The target was an ABM domain-containing protein from Burkholderiales: MITFVRRVRMRNGHFDEALRLLRQRVDYLWDQHGLKLELKIRFGGPVGEVALVSHHRDAAELEHLRQKLMFDAGSNQLLRALSEVTLAGETRDEIWMD

The starting binder was a nanobody (VHH): QVQLQESGGGLVQAGDSLRLSCAASGRTDRIYGAGWFRQAPGKEREFVAGILWNDPRTHYADFVKGRFTISRDNVKNTVYLQMNSLKPEDTAVYYCAAIVRLDDTDLDIYYFYWGQGTQVTVSS

Co-folded model of the target and the binder:
Amino acid sequence: MITFVRRVRMRNGHFDEALRLLRQRVDYLWDQHGLKLELKIRFGGPVGEVALVSHHRDAAELEHLRQKLMFDAGSNQLLRALSEVTLAGETRDEIWMD
Amino acid sequence: QVQLQESGGGLVQAGDSLRLSCAASGRTDRIYGAGWFRQAPGKEREFVAGILWNDPRTHYADFVKGRFTISRDNVKNTVYLQMNSLKPEDTAVYYCAAIVRLDDTDLDIYYFYWGQGTQVTVSS
């Protein structure tokens, strides 16, 4: 079992829009791919940091999902909208093992 | 930027084969991958098959399994979809897409260029 974590910094002045788009992406991934993506807001860290958390059987399952999302036009459209309200260069991806 | 032209669609009977072609022009040096999508009337556009431009990896939707094959000719900047054992439910407009990675973000965003589509109709 592995846990994927993407940390993202929302752009100052755009928190409401960024959170709305992030929640829309959570719903989209559930509806289209059955992926449970959890949105968490960081307490006690940089203002505007959020985490997107998902759980996978192994690295192969995660990689298969990444390939499917590469060709998912709706997912990419949401990510493009998010890029306007997040800070480039502040995104960090982490993979944790049980 | 990238222009795509599909060809090879038509009317066929169940069990027949068709080969779709997609010729890319313009900024083809920016293409990261290409794929085929389809849209039946009243339904959303759905992924069929994808191929990376400089990597041998291919990807198929679950419903394709064993019937369709995607390939490419990098000299001609052309992507092909060989469709075998066609069924009436494969009836749709088939769209070619080219994906370009946006380098100025760290969200792994791919921008899509779309062709105009080619109709595939499979009668029983």

The site comprised a helical stretch of the target, including M70, F71, N76, L79 and R80, together with the T86–T91 loop and strand residue R6. Most starting contacts came from the binder's CDR3, with others from CDR1, CDR2 and framework residues F37 and F47. Numbering is sequential along each chain, and all mutations were in the binder. All structures and binding outcomes were computed, not measured.

## Round 1

I99→A, L102→I and I109→V changed CDR3, where I99 had contacted target M70 and F71, L102 target R80, and I109 target L79 and R80. Predicted binding was weaker. The variant could not be placed reliably, and no single mutation could be blamed.

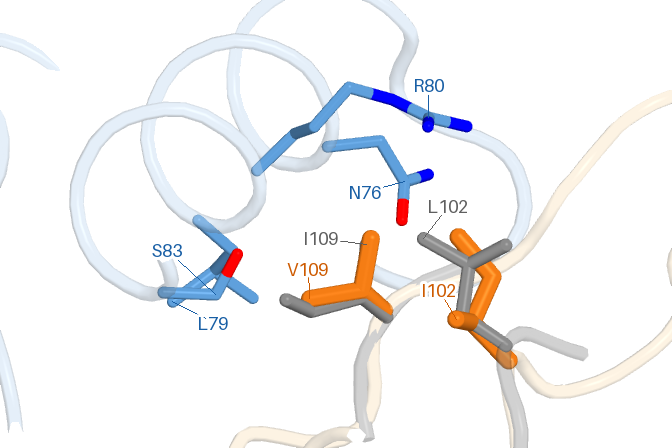
I109→V and L102→I near target L79 and R80, with old side chains gray, new ones orange and target residues blue. In every panel, a dashed line is a polar contact in that particular model; some don't hold up in repeat predictions, and the text doesn't count them.

## Round 2

L107→K replaced a CDR3 leucine lying against target L82 and S83. Computed binding was about unchanged, and the parent was retained. The lysine only grazed target R6 and D93, and binder D106 lost hydrogen bonds to target G89 and T91. These contacts did not explain the tolerance.

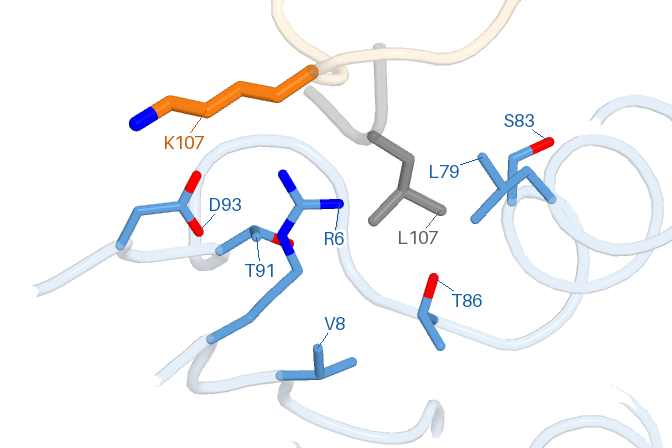
L107→K with target R6, S83, T91 and D93.

## Round 3

G50→N in CDR2 accompanied D106→E and F112→E in CDR3. G50 had grazed target F71, D106 had hydrogen-bonded to target G89–T91, and F112 had contacted target F71, A73 and N76. The combination was predicted to be harmful. No dependable structure emerged, but glutamate plausibly suited the aromatic contact at 112 poorly.

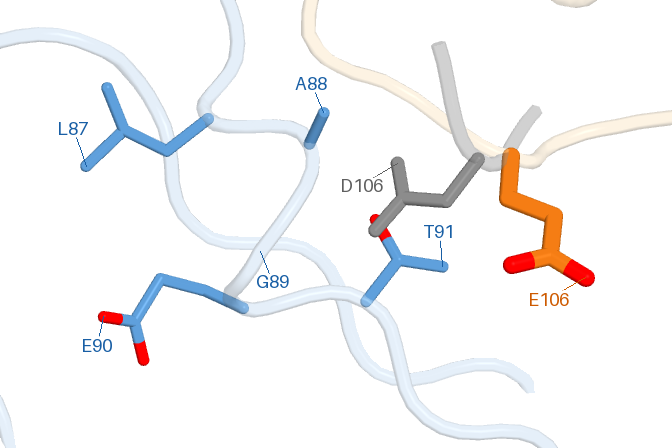
D106→E beside target residues L87–T91.

## Round 4

G50→K and L52→V altered CDR2 residues that had, respectively, brushed target F71 and rested on target M70. Computed binding went down. The binder's placement was uncertain, although a long, charged lysine may have been difficult to accommodate near F71.

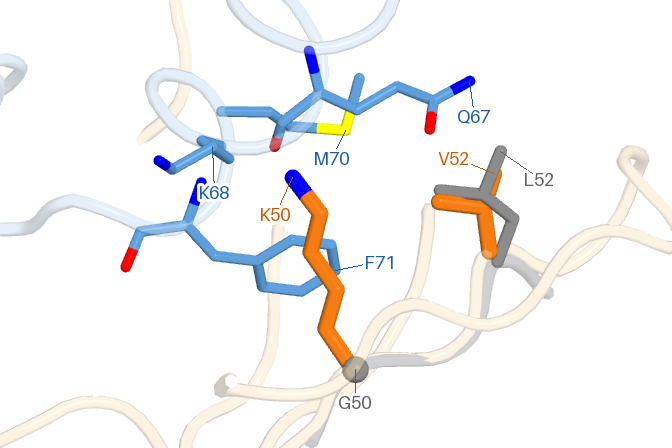
G50→K and L52→V overlaid on the parent's pose, near target M70 and F71.

## Round 5

G35→V changed a CDR1 glycine in marginal contact with target F71, and H59→R changed a CDR2 histidine hydrogen-bonded to target Q67. The result was a predicted loss. Without a reliable complex, crowding near F71 could not be distinguished from disruption at Q67.

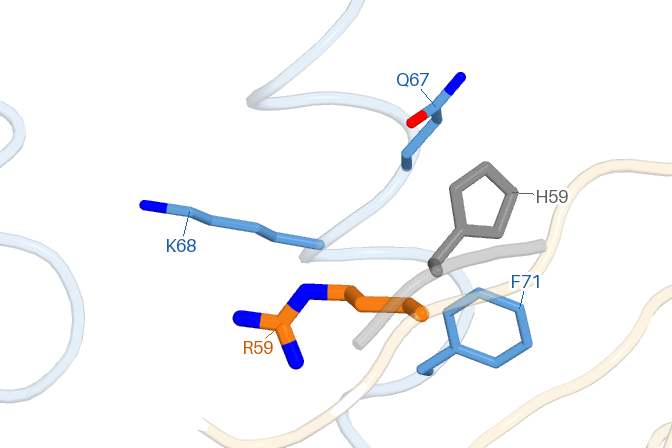
H59→R with target Q67, K68 and F71.

## Round 6

I109→V alone shortened the CDR3 side chain lying against target L79 and R80. Predicted binding was much stronger, and this variant became the parent. Valine kept both contacts, while binder H59 stopped packing against target Q67. The smaller branched residue may have seated the loop better, although the contacts did not account for so large a gain. The loss in round 1 therefore probably involved the accompanying mutations.

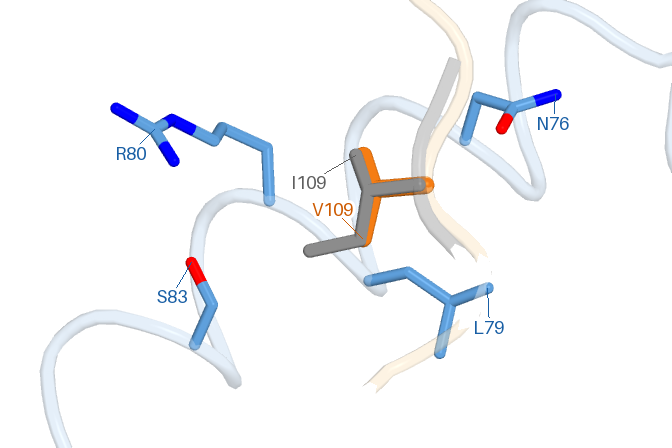
I109→V beside target L79 and R80.

## Round 7

D108→G removed a CDR3 carboxylate that had formed a salt bridge with target R6 while lying near target D93. The mutation was predicted to impair binding. Glycine only brushed target N76 and L79, and binder L107 gained a backbone hydrogen bond to R6. Neither this bond nor relief from like-charge repulsion apparently compensated for the lost salt bridge.

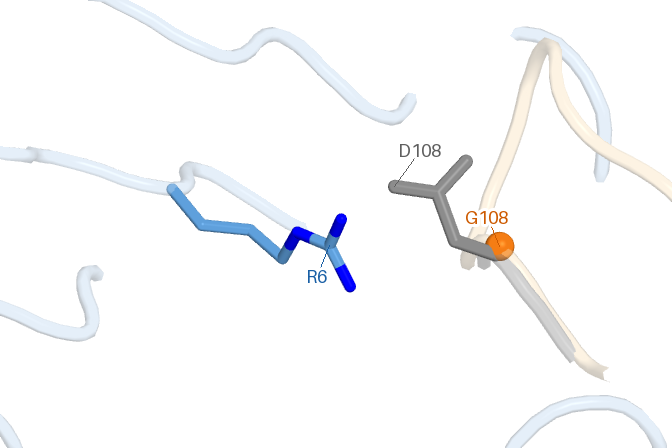
D108→G beside target R6.

## Round 8

G50→M in CDR2 was combined with I99→L and T105→V in CDR3. G50 had skimmed target F71, I99 had contacted target M70 and F71, and T105 had rested against target S83. Computed binding fell sharply. No trustworthy placement was found, and crowding around F71 remained only a possible cause.

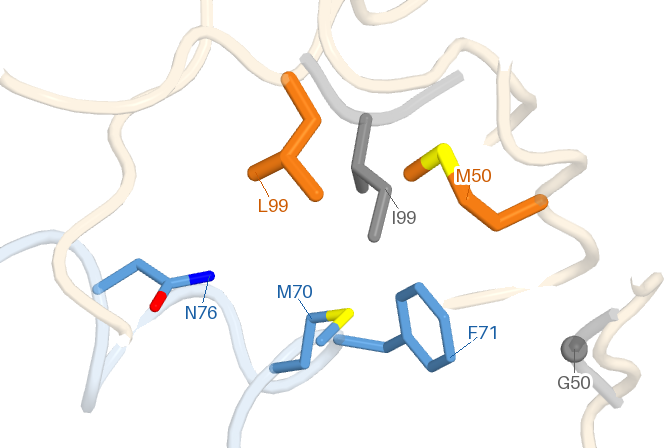
I99→L and G50→M with target M70, F71 and N76.

## Round 9

H59→Y and L102→D replaced a CDR2 contact with target H64 and K68 and a CDR3 contact with target R80, respectively. The pair was predicted to be harmless but was not carried forward. Y59 hydrogen-bonded to target Q67 and reached target F71, and binder L52 gained contact with target M70, whereas D102 had no stable partner. Gains and losses may have cancelled.

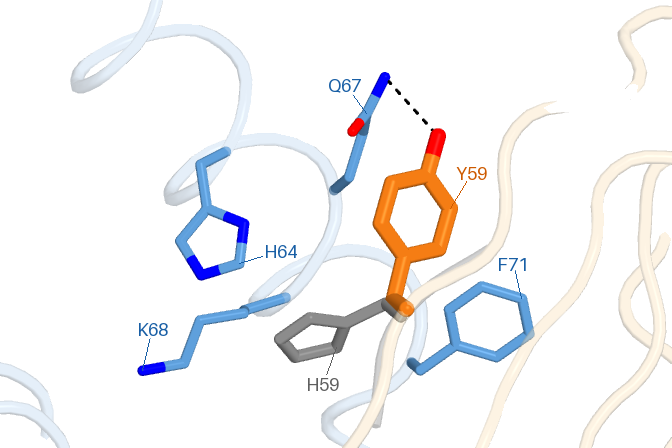
H59→Y among target H64, Q67, K68 and F71.

## Round 10

G35→D in CDR1 accompanied V109→Y and Y110→L in CDR3. G35 had grazed target F71, V109 had contacted target L79 and R80, and Y110 had lain against target M70 and N76, with a backbone hydrogen bond to the latter. A large predicted loss followed. The complex was poorly defined, but charge near F71 or excess bulk at 109 could have contributed.

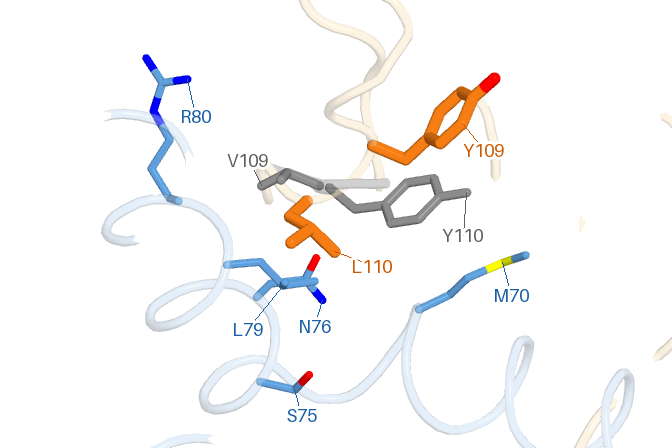
V109→Y and Y110→L overlaid on the parent's pose, with target M70, N76, L79 and R80.

## Round 11

G33→Q added a side chain at a CDR1 position that had lightly touched target F71. Predicted binding was much weaker. Although the variant could not be positioned reliably, this isolated change suggested a need for glycine's small size or backbone flexibility.

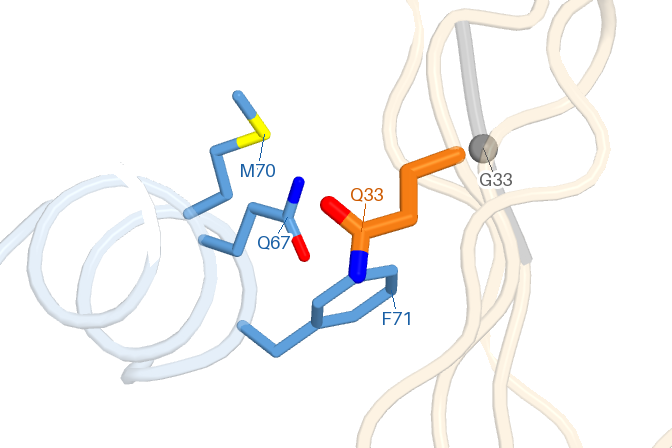
G33→Q overlaid on the parent's pose, near target Q67, M70 and F71.

## Round 12

I99→V, L102→A and Y111→D all lay in CDR3. I99 had contacted target M70 and F71, L102 had contacted target R80, and Y111 had lacked a consistent partner. Computed binding went up, and all three entered the parent. V99 kept its contacts, A102 largely withdrew from R80, D111 formed a salt bridge with R80, and binder L52 gained contact with M70. Charge pairing was a plausible contributor, but its effect was not isolated.

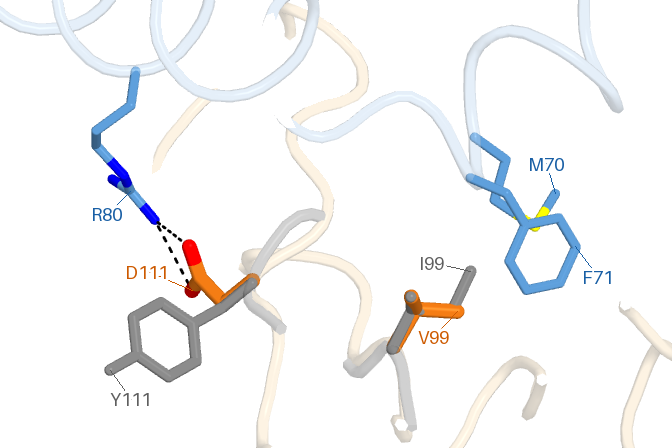
I99→V and Y111→D with target M70, F71 and R80.

## Round 13

Y32→N replaced a CDR1 ring resting on target M70, and R57→K replaced a CDR2 arginine salt-bridged to target E63. The pair was predicted to be helpful and was carried forward. N32 only grazed M70, and K57 only grazed target Q67. Binder L52 gained contact with target F71, and binder D108 no longer lay close to target D93, so the benefit may have come indirectly from a shift in fit.

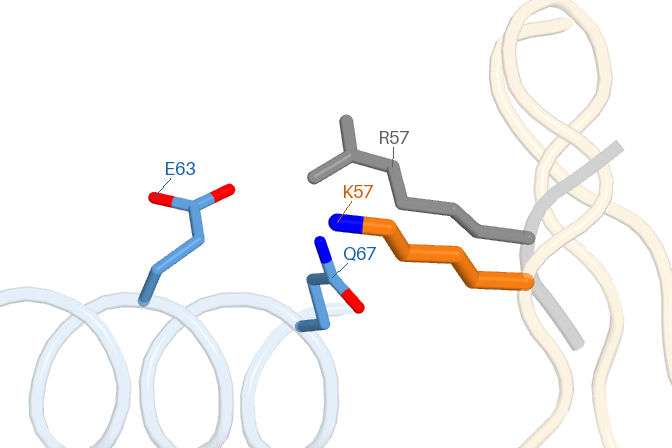
R57→K with target E63 and Q67.

## Round 14

I51→L and L52→F in CDR2 accompanied F112→Y in CDR3. I51 had brushed target F71, L52 had contacted target Q67, M70 and F71, and F112 had contacted target F71, A73 and N76. Together they were predicted to impair binding. Those contacts persisted, and Y112 added hydrogen bonds to the target backbone at M70 and D72, while binder H59 lost contact with target H64. Extra bulk or the cost of burying a hydroxyl may have outweighed the new bonds.

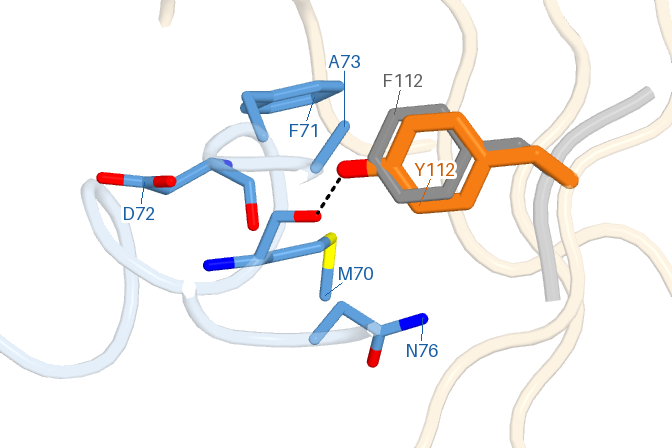
F112→Y with target M70, F71, D72, A73 and N76.

## Round 15

G50→L enlarged the CDR2 position bordering target F71. Predicted binding weakened. Leucine contacted target Q67 and F71, and binder A97 also reached F71, but binder F47 and L52 lost contact with that ring, and L52 also left Q67. Glycine probably left room for F71, consistent with the predicted losses in every variant substituted at 50.

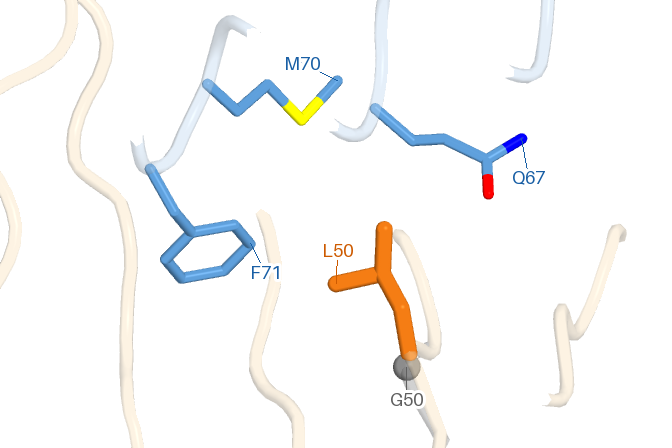
G50→L near target Q67, M70 and F71, with the parent overlaid on the variant's pose.

## Round 16

L107→S shortened the CDR3 residue nestled against target L79, L82 and S83. Computed binding declined. Serine made no lasting contact, and binder D106 lost its hydrogen bond to the target E90 backbone and its packing against target T91. Since lysine had been tolerated in an earlier parent, side-chain length may have mattered more than strict hydrophobicity.

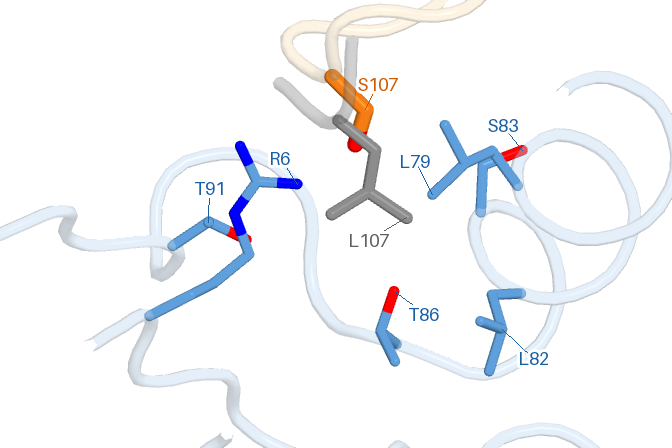
L107→S with target L79, L82, S83 and T91.

## Round 17

L52→A in CDR2 and V99→R in CDR3 changed residues that had both contacted target M70 and F71, with L52 also touching target Q67. The predicted loss was large. A52 disengaged, R99 remained against M70 and F71, and binder F112 gained contact with M70. Binder H59 lost its hydrogen bond to Q67 and its contact with target K68. Lost leucine packing and a charge against nonpolar residues were both plausible causes.

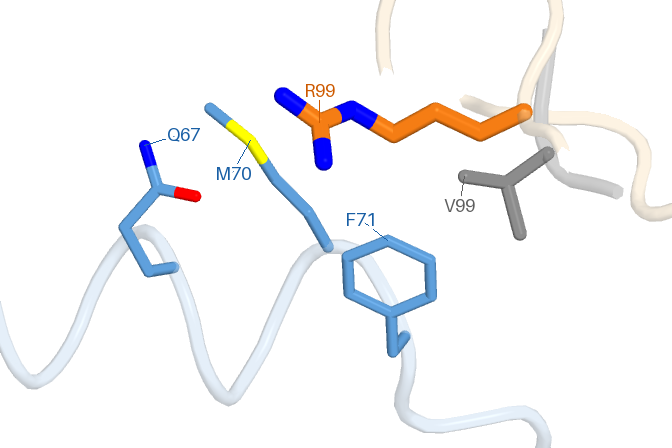
V99→R with target Q67, M70 and F71.

## Round 18

K57→S shortened a CDR2 residue that had only skimmed target Q67. Predicted binding was essentially unchanged, and the parent was kept. Serine made similarly slight contact, while binder L107 gained contact with target T91. Position 57 appeared to contribute little in this parent.

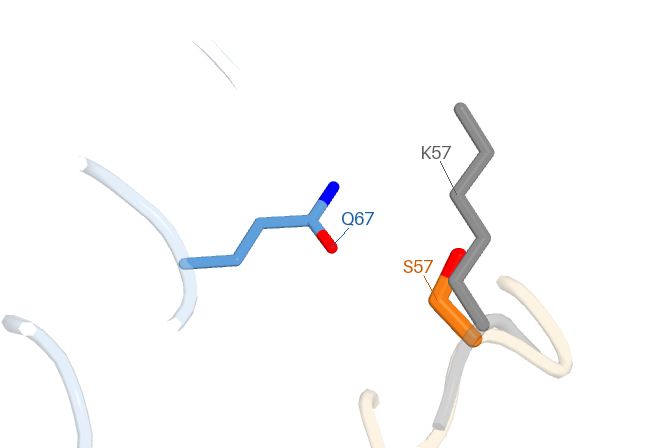
K57→S beside target Q67.

## Final design and target preferences

The best design arose in round 13: QVQLQESGGGLVQAGDSLRLSCAASGRTDRINGAGWFRQAPGKEREFVAGILWNDPKTHYADFVKGRFTISRDNVKNTVYLQMNSLKPEDTAVYYCAAVVRADDTDLDVYDFYWGQGTQVTVSS

It carried Y32→N, R57→K, I99→V, L102→A, I109→V and Y111→D. Its predicted binding was much stronger than that of the starting binder, and its interface was modelled with confidence.

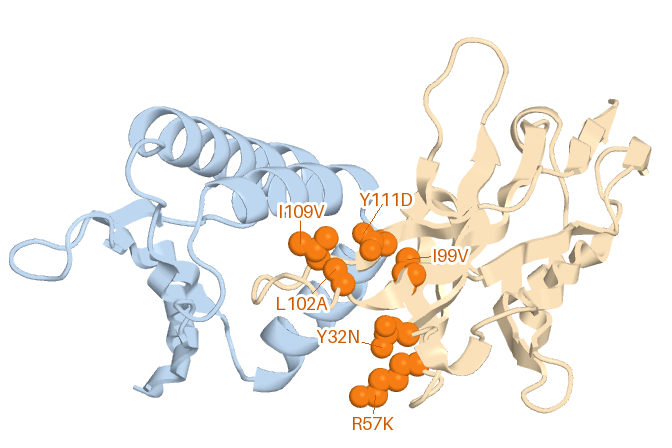
The final complex, with the target pale blue, the binder pale orange and side chains differing from the start shown as orange spheres.

The predictions favored a nonpolar enclosure for target M70 and F71, formed by binder F37, F47, L52, V99, Y110 and F112, with glycine retained at 33, 35 and 50 and H59 hydrogen-bonding to target Q67. Along target L79–S83, they favored a long side chain at binder 107 and compact valine at 109, the only individually isolated gain. Binder aspartates supplied polar anchors: D106 hydrogen-bonded to target G89–T91, D108 paired with target R6, and D104 and D111 paired with target R80.

Binder positions 57 and 102 appeared more permissive. The predictions disfavored adding side chains at 33 or 50, removing the D108 carboxylate, shortening 107 to serine, and most combinations that brought extra bulk or charge against target M70 and F71.